This site on a bacterial response regulator receiver protein mixes greasy side chains with charged and polar ones, across helices and loops. A binder, here a nanobody, has to bury the greasy surface without stranding polar groups away from water.

Target sequence: MTKKTKSVLIVDDNQQLRELVRLTLAFSEYQLHEAENAIEALQLIKQIRPDVILLDIMMPGDLNGLDVCAQIKSDPNIRDTRVIILSAKGQKMDLVAGDLVGADAYFVKPFSPISLLESIDGHAPPNRQW

Starting nanobody: EVQLVESGGGLVQPGGSLRLSCAASGSVFNIIVMAWYRQAPGKGRELVAGIYSNGDTRYADSVKGRFTISRDNAKNTLYLQMNSLRPEDTAVYYCAFLLRGRLRPGVLLYWGQGTLVTVSS

The two are predicted to dock like this:
């Protein structure tokens, strides 16, 4: 029986951060994809149907990461996708909004590589810091 | 601009019932979720229940089976039916609406002023 490789979409406009996340995940057998903005992310989500999305809140353009999460969770065809939001330190209001839009986990940067890997695999507890 | 006004709080004996209402006024459109939060003295604000635009509901474990969230979309009004009330339900209850931003990216989170619920003998 062949195990399915978990697919992960990394959404962040910062190339250096995407590379850091890619290197963090390199020790695991994930199929990695990247997007630089919300519109590209939403298109890739429909094409790839990733198992997990690592989603930065602050991105340039008409939509940010909270908009992307809200759209994913409101669409019955894709709402099962696990959404992990990455945010800057100290944004308590973002935590409430993130939880309400249905984010599955919420990490404040900088984050522990081990904790991130556990959350991708579905073992991390729900975000309880809000 | 959106304004939220809660009503229906008060003093009730254990085992009693209350119905909270939250009326929204202003430019209320693109609602993602409407929710009730509560804050007991000396504690943080916690989610009680939420209802999403697609009708899905979410409840804190401590209130499941006792509280029911509902809405009237035509009136932009949110309700919380609270049954079998316990002293630990004593808190200020807040209404929160999360809307999709229209003219700029992100979501908009609005809070009401709160309504006090006291459950005591």
């Amino acid at each position: 029986m062949t195990k399915k490789t978990k697919s992960v979409l990394i959404v962040d406009d910062n190339q250096q951060l995407r590379e850091l996340v890619r290197l963090t995940l390199a020790f695991s057998e994930y199929q990695l994809h990247e997007a630089e903005n919300a519109i590209e992310a939403l298109q890739l989500i429909k094409q790839i149907r990733p198992d997990v999305i690592l989603l930065d809140i602050m991105m340039p353009g008409d939509l940010n990461g909270l908009d992307v999460c809200a759209q994913i969770k409101s669409d019955p065809n894709i709402r099962d996708t696990r959404v992990i939001i990455l945010s800057a330190k100290g944004q308590k209001m973002d935590l409430v909004a993130g939880d309400l839009v249905g984010a599955d986990a919420y990490f404040v940067k900088p984050f522990s590589p081990i904790s991130l890997l556990e959350s991708i695999d579905g073992h991390a507890p729900p975000n309880r810091q809000w | 601009e959106v304004q939220l006004v809660e009503s229906g709080g008060g003093l009730v004996q254990p085992g009693g019932s209350l119905r909270l209402s939250c009326a929204a006024s202003g430019s209320v459109f693109n609602i993602i979720v409407m929710a009730w939060y509560r804050q007991a003295p000396g504690k943080g604000r916690e989610l009680v229940a939420g209802i999403y635009s697609n009708g899905d509901t979410r409840y804190a474990d401590s209130v499941k089976g006792r509280f029911t969230i509902s809405r009237d979309n035509a009136k932009n009004t949110l309700y919380l039916q609270m049954n079998s009330l316990r002293p630990e339900d004593t808190a200020v209850y807040y209404c929160a609406f999360l809307l999709r931003g229209r003219l700029r990216p992100g979501v908009l989170l609005y809070w009401g002023q709160g309504t006090l619920v006291t459950v005591s003998s």

All structures and outcomes here are computed, and none has been confirmed by experiment. Numbering runs sequentially along each chain, not by an antibody scheme. Each mutant is made from, and compared with, the best design so far, called the template.

## Positions 98 and 100

What do L98->D and R100->A do in CDR3? They make a far poorer predicted binder, with no reliable pose. L98 rests against target A97 and L100, while R100 only grazes target D67 and A70. Burying a charge among hydrocarbons is probably costly, though the two edits cannot be separated.

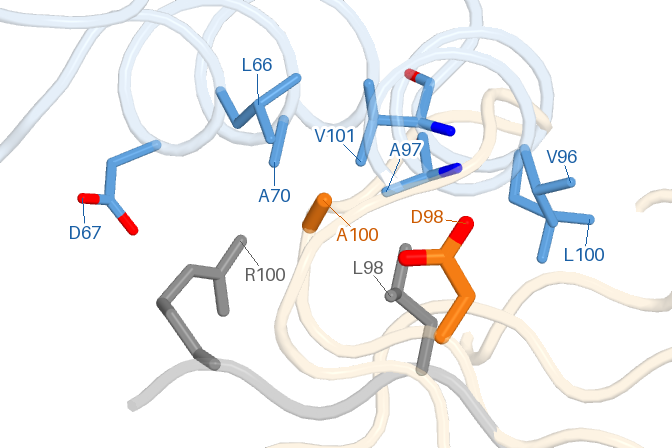
L98->D and R100->A laid onto the earlier pose near target D67, A97 and L100, with old side chains gray, new ones orange and target residues blue. Each close-up shows one of several predicted models, with close polar atoms joined by dashes; the discussion ignores those that don't recur across predictions.

## Positions 34 and 105

How does M34->Q in CDR1 fare with P105->G in CDR3? The modelled interaction gets stronger, and this mutant becomes the template. Neither residue at 34 makes steady contact. P105 lies against target D62 and L63, whereas G105 just brushes target I57, M58, M59 and N64.

The pose shifts, and binder Y52 settles against target A70, K73 and S74, giving up its hydrogen bond to the target L100 backbone. Binder R58 loses its salt bridge to target D99, and binder G106 its hydrogen bond to target D67. Glycine's flexibility may permit the move, but neither edit is tested alone.

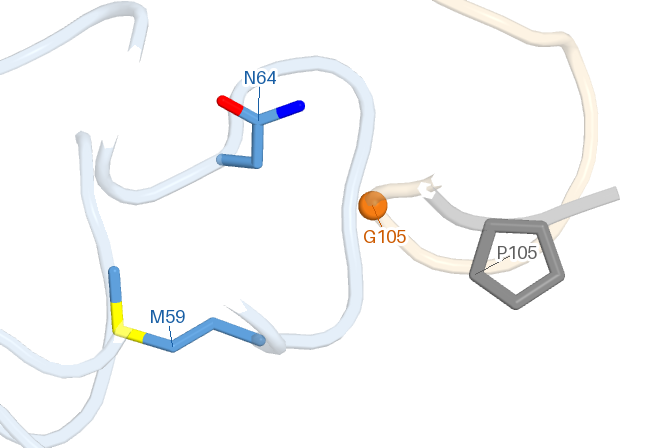
P105->G near target M59 and N64, with the old binder laid onto the new pose.

## Position 52

What follows from Y52->F in CDR2? The mutant underperforms badly in silico. Both rings contact target A70, K73, S74 and V101, but only tyrosine hydrogen-bonds to the V101 backbone. The hydroxyl is the sole difference, so that bond probably matters greatly.

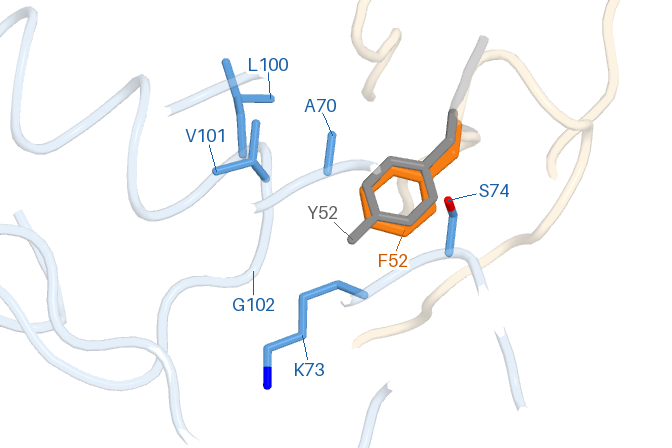
Y52->F beside target A70, K73, S74 and V101.

## Position 33

What about V33->L in CDR1? Predicted binding is much weaker, and no dependable pose emerges. Valine already sits against target L100, so the longer leucine may crowd it.

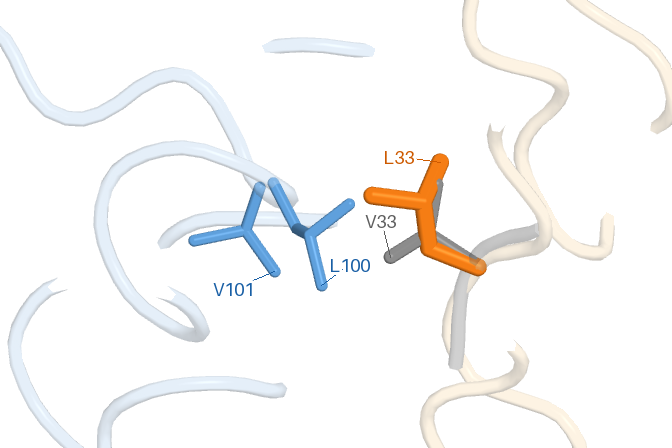
V33->L beside target L100 and V101.

## Positions 54 and 105

How does N54->H in CDR2 combine with G105->Q? The result is a far poorer predicted binder. N54 hydrogen-bonds to the backbone and side chain of target S74, while histidine merely skims target Q71. Q105 loses glycine's faint contacts, and the salt bridge from binder D56 to target R79 disappears. The lost polar bonds are a plausible cause.

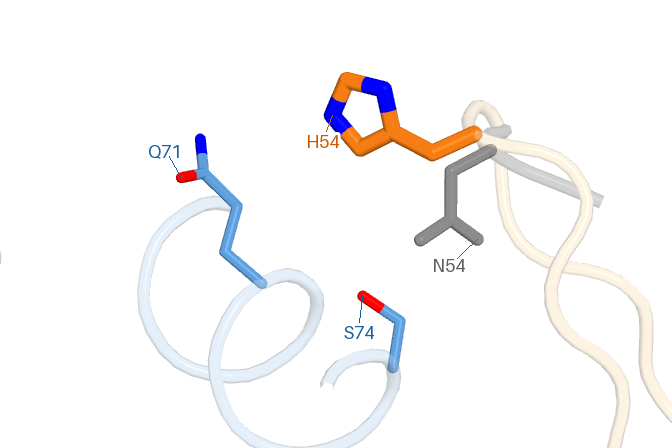
N54->H near target Q71 and S74.

## Positions 52 and 57

Where do Y52->T and T57->R lead in CDR2? The modelled interaction gets much weaker, without a trustworthy pose. Threonine is probably too short to replace tyrosine's contacts. T57 lies at the fringe of target R79, so an arginine there could add repulsion.

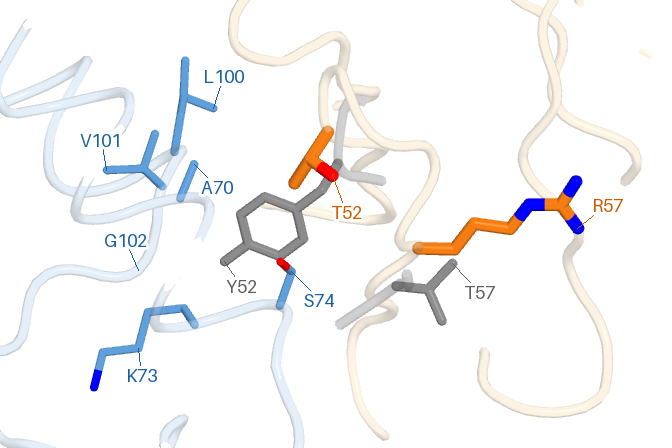
Y52->T and T57->R, with target A70, K73, S74 and V101.

## Position 52

What does Y52->V do? It greatly underperforms in silico, and the pose is uncertain. Valine has neither the broad ring that covers the target helix nor a hydroxyl for the target V101 backbone.

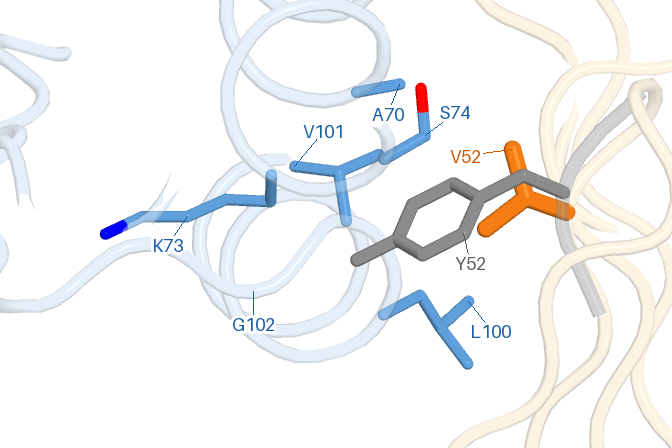
Y52->V near target A70, K73, S74 and V101.

## Position 58

What is the effect of R58->L in CDR2? Predicted binding weakens sharply, leaving no convincing pose. Arginine hydrogen-bonds to the backbone of target D99 and L100. Leucine's side chain cannot, which likely removes an anchor.

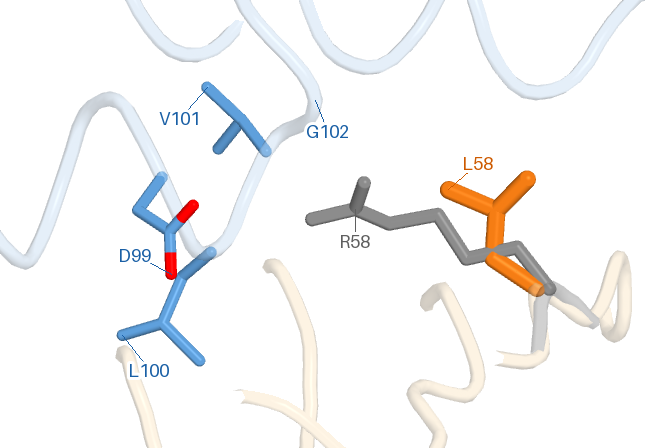
R58->L laid onto the earlier pose near target D99 and L100.

## Positions 52 and 54

How do Y52->L and N54->W perform together? This is a much poorer predicted binder, with no credible pose. The edits remove the residues that hydrogen-bond to target V101 and S74, and larger nonpolar groups than asparagine may fit poorly at 54. Either change could be responsible.

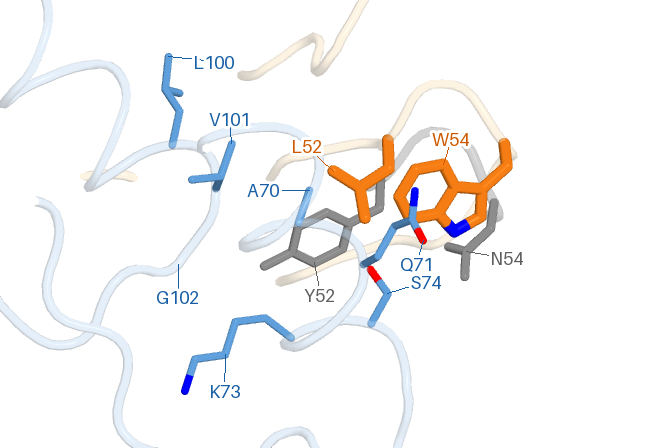
Y52->L and N54->W near target K73, S74 and V101.

## Positions 98 and 104

What comes of L98->G with R104->S in CDR3? The mutant underperforms by a wide margin in silico and finds no clear pose. Glycine strips away the side chain covering target A97 and L100. That seems the likelier cause, since R104 only brushes target M58 and M59.

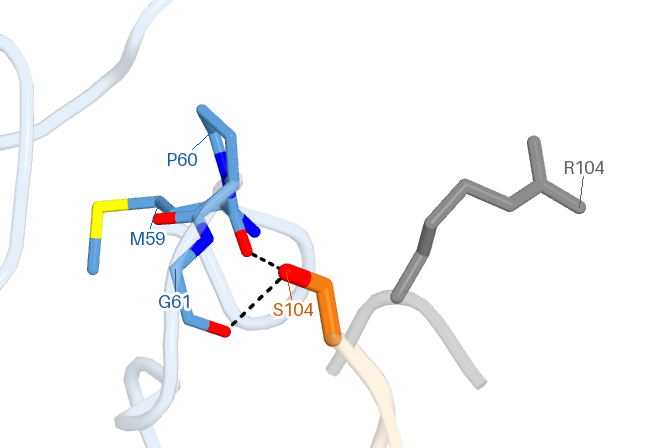
R104->S near target M59, P60 and G61.

## Positions 98 and 105

And L98->D paired with G105->N? The modelled interaction gets far weaker, and no pose is reliable. Aspartate again replaces the leucine facing target A97 and L100, suggesting that this spot needs hydrocarbon. Asparagine may also restrict the loop.

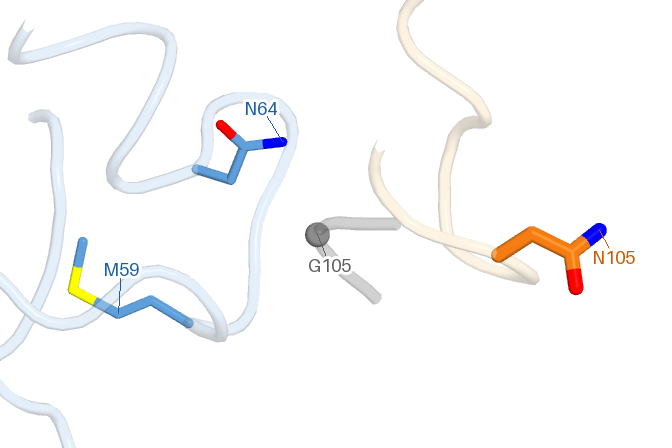
G105->N laid onto the earlier pose near target M59 and N64.

## Position 52

How does Y52->Q compare? It is a far poorer predicted binder, lacking a dependable pose. Glutamine can form hydrogen bonds, but its flexible chain presumably cannot both cover the helix and hold the target V101 backbone as tyrosine does.

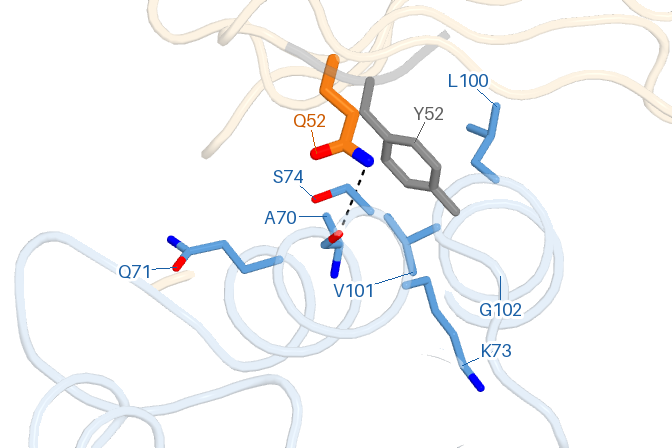
Y52->Q near target A70, K73, S74 and V101.

## Positions 100 and 104

What happens with R100->E and R104->F? Predicted binding becomes much weaker, with the pose unresolved. In the template, binder R100 forms a salt bridge with target D67, which glutamate would be expected to repel. Replacing the lightly engaged R104 may contribute too.

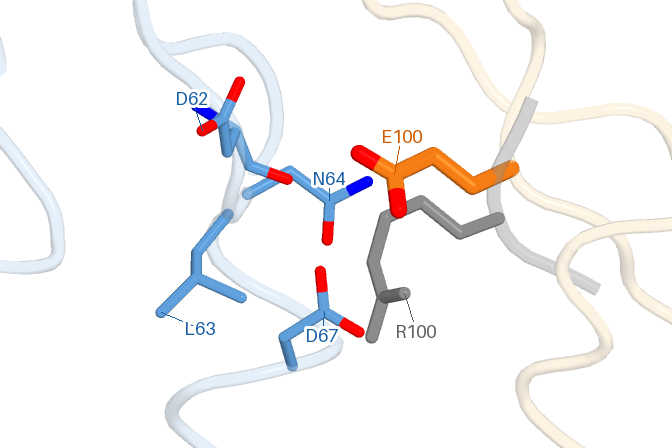
R100->E near target D62, L63, N64 and D67.

## Position 107

What does V107->S change in CDR3? It outperforms the template in silico and takes its place. Valine presses against target L66, while serine lightly touches target N64, L66 and M93. The contacts do not explain the gain, though a smaller residue may let the loop settle.

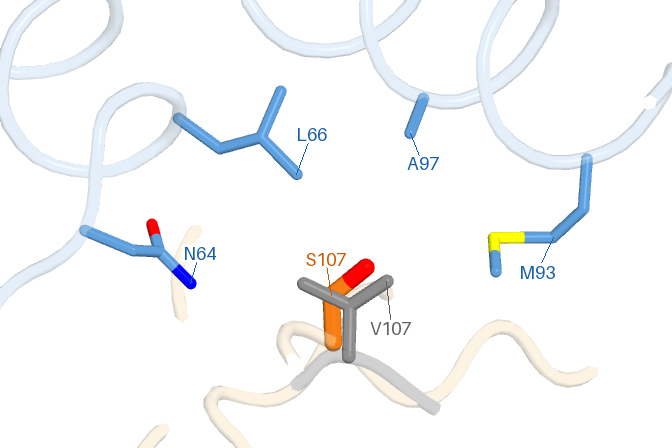
V107->S near target N64, L66 and M93.

## Positions 33 and 56

How does V33->A work with D56->A in CDR2? The mutant is a better predicted binder and becomes the template. A33 only grazes target L100 and V101. A56 keeps its contact with target S74 but gives up the salt bridge to target R79.

Nearby, binder I32 gains contact with target L66. Binder A35 meets target L100, and binder Y37 hydrogen-bonds to that residue's backbone, while binder L109 loses touch with it. Less bulk at 33 may let target L100 sit deeper, consistent with the V33->L result, but neither edit is isolated.

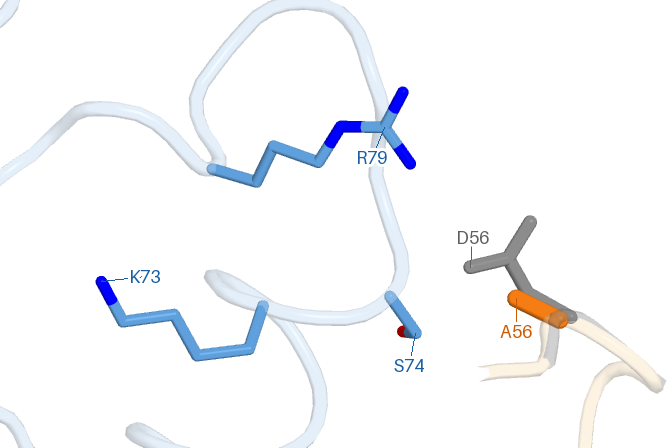
D56->A near target K73, S74 and R79.

## Position 53

What does S53->G do in CDR2? The modelled interaction stays about the same, so the template is kept. Neither residue steadily contacts the target. Binder N54 loses its hydrogen bond to the target S74 backbone, apparently at little cost.

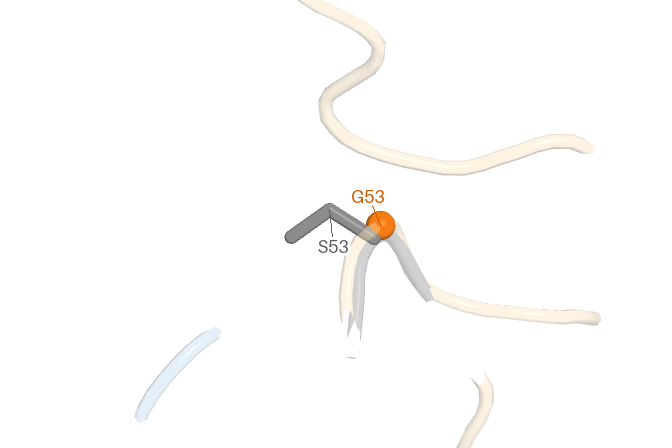
S53->G, with no target residue close enough to draw.

## What does this target want from a binder?

The best design carries M34->Q, P105->G, V107->S, V33->A and D56->A. It is a far better predicted binder than the start, with a confidently modelled interface.

Its sequence: EVQLVESGGGLVQPGGSLRLSCAASGSVFNIIAQAWYRQAPGKGRELVAGIYSNGATRYADSVKGRFTISRDNAKNTLYLQMNSLRPEDTAVYYCAFLLRGRLRGGSLLYWGQGTLVTVSS

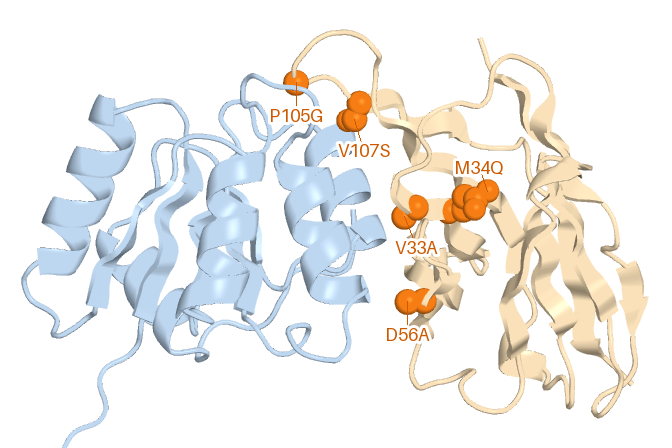
The final complex, with the target pale blue, the binder pale orange and side chains that differ from the start as orange spheres.

The predictions favor enclosing target L100 with binder A35, Y37 and L98, with a small residue at 33. Binder I32, L109 and W111 extend the nonpolar cover over target L66, M93 and V96, and framework Y37 and R45 meet target W130.

They also favor precise polar anchors. The clearest are tyrosine at 52, supplying both ring and hydroxyl, and arginine at 58, bonding to target backbone. Paired edits give weaker support to asparagine at 54 for target S74, arginine at 100 for target D67, leucine at 98 and glycine at 105. Serine is preferred over valine at 107, and the salt bridge from 56 appears dispensable.

The predictions argue against extra bulk at 33, the replacements tried at 52 and leucine at 58, and more tentatively against aspartate or glycine at 98 and a negative charge facing target D67.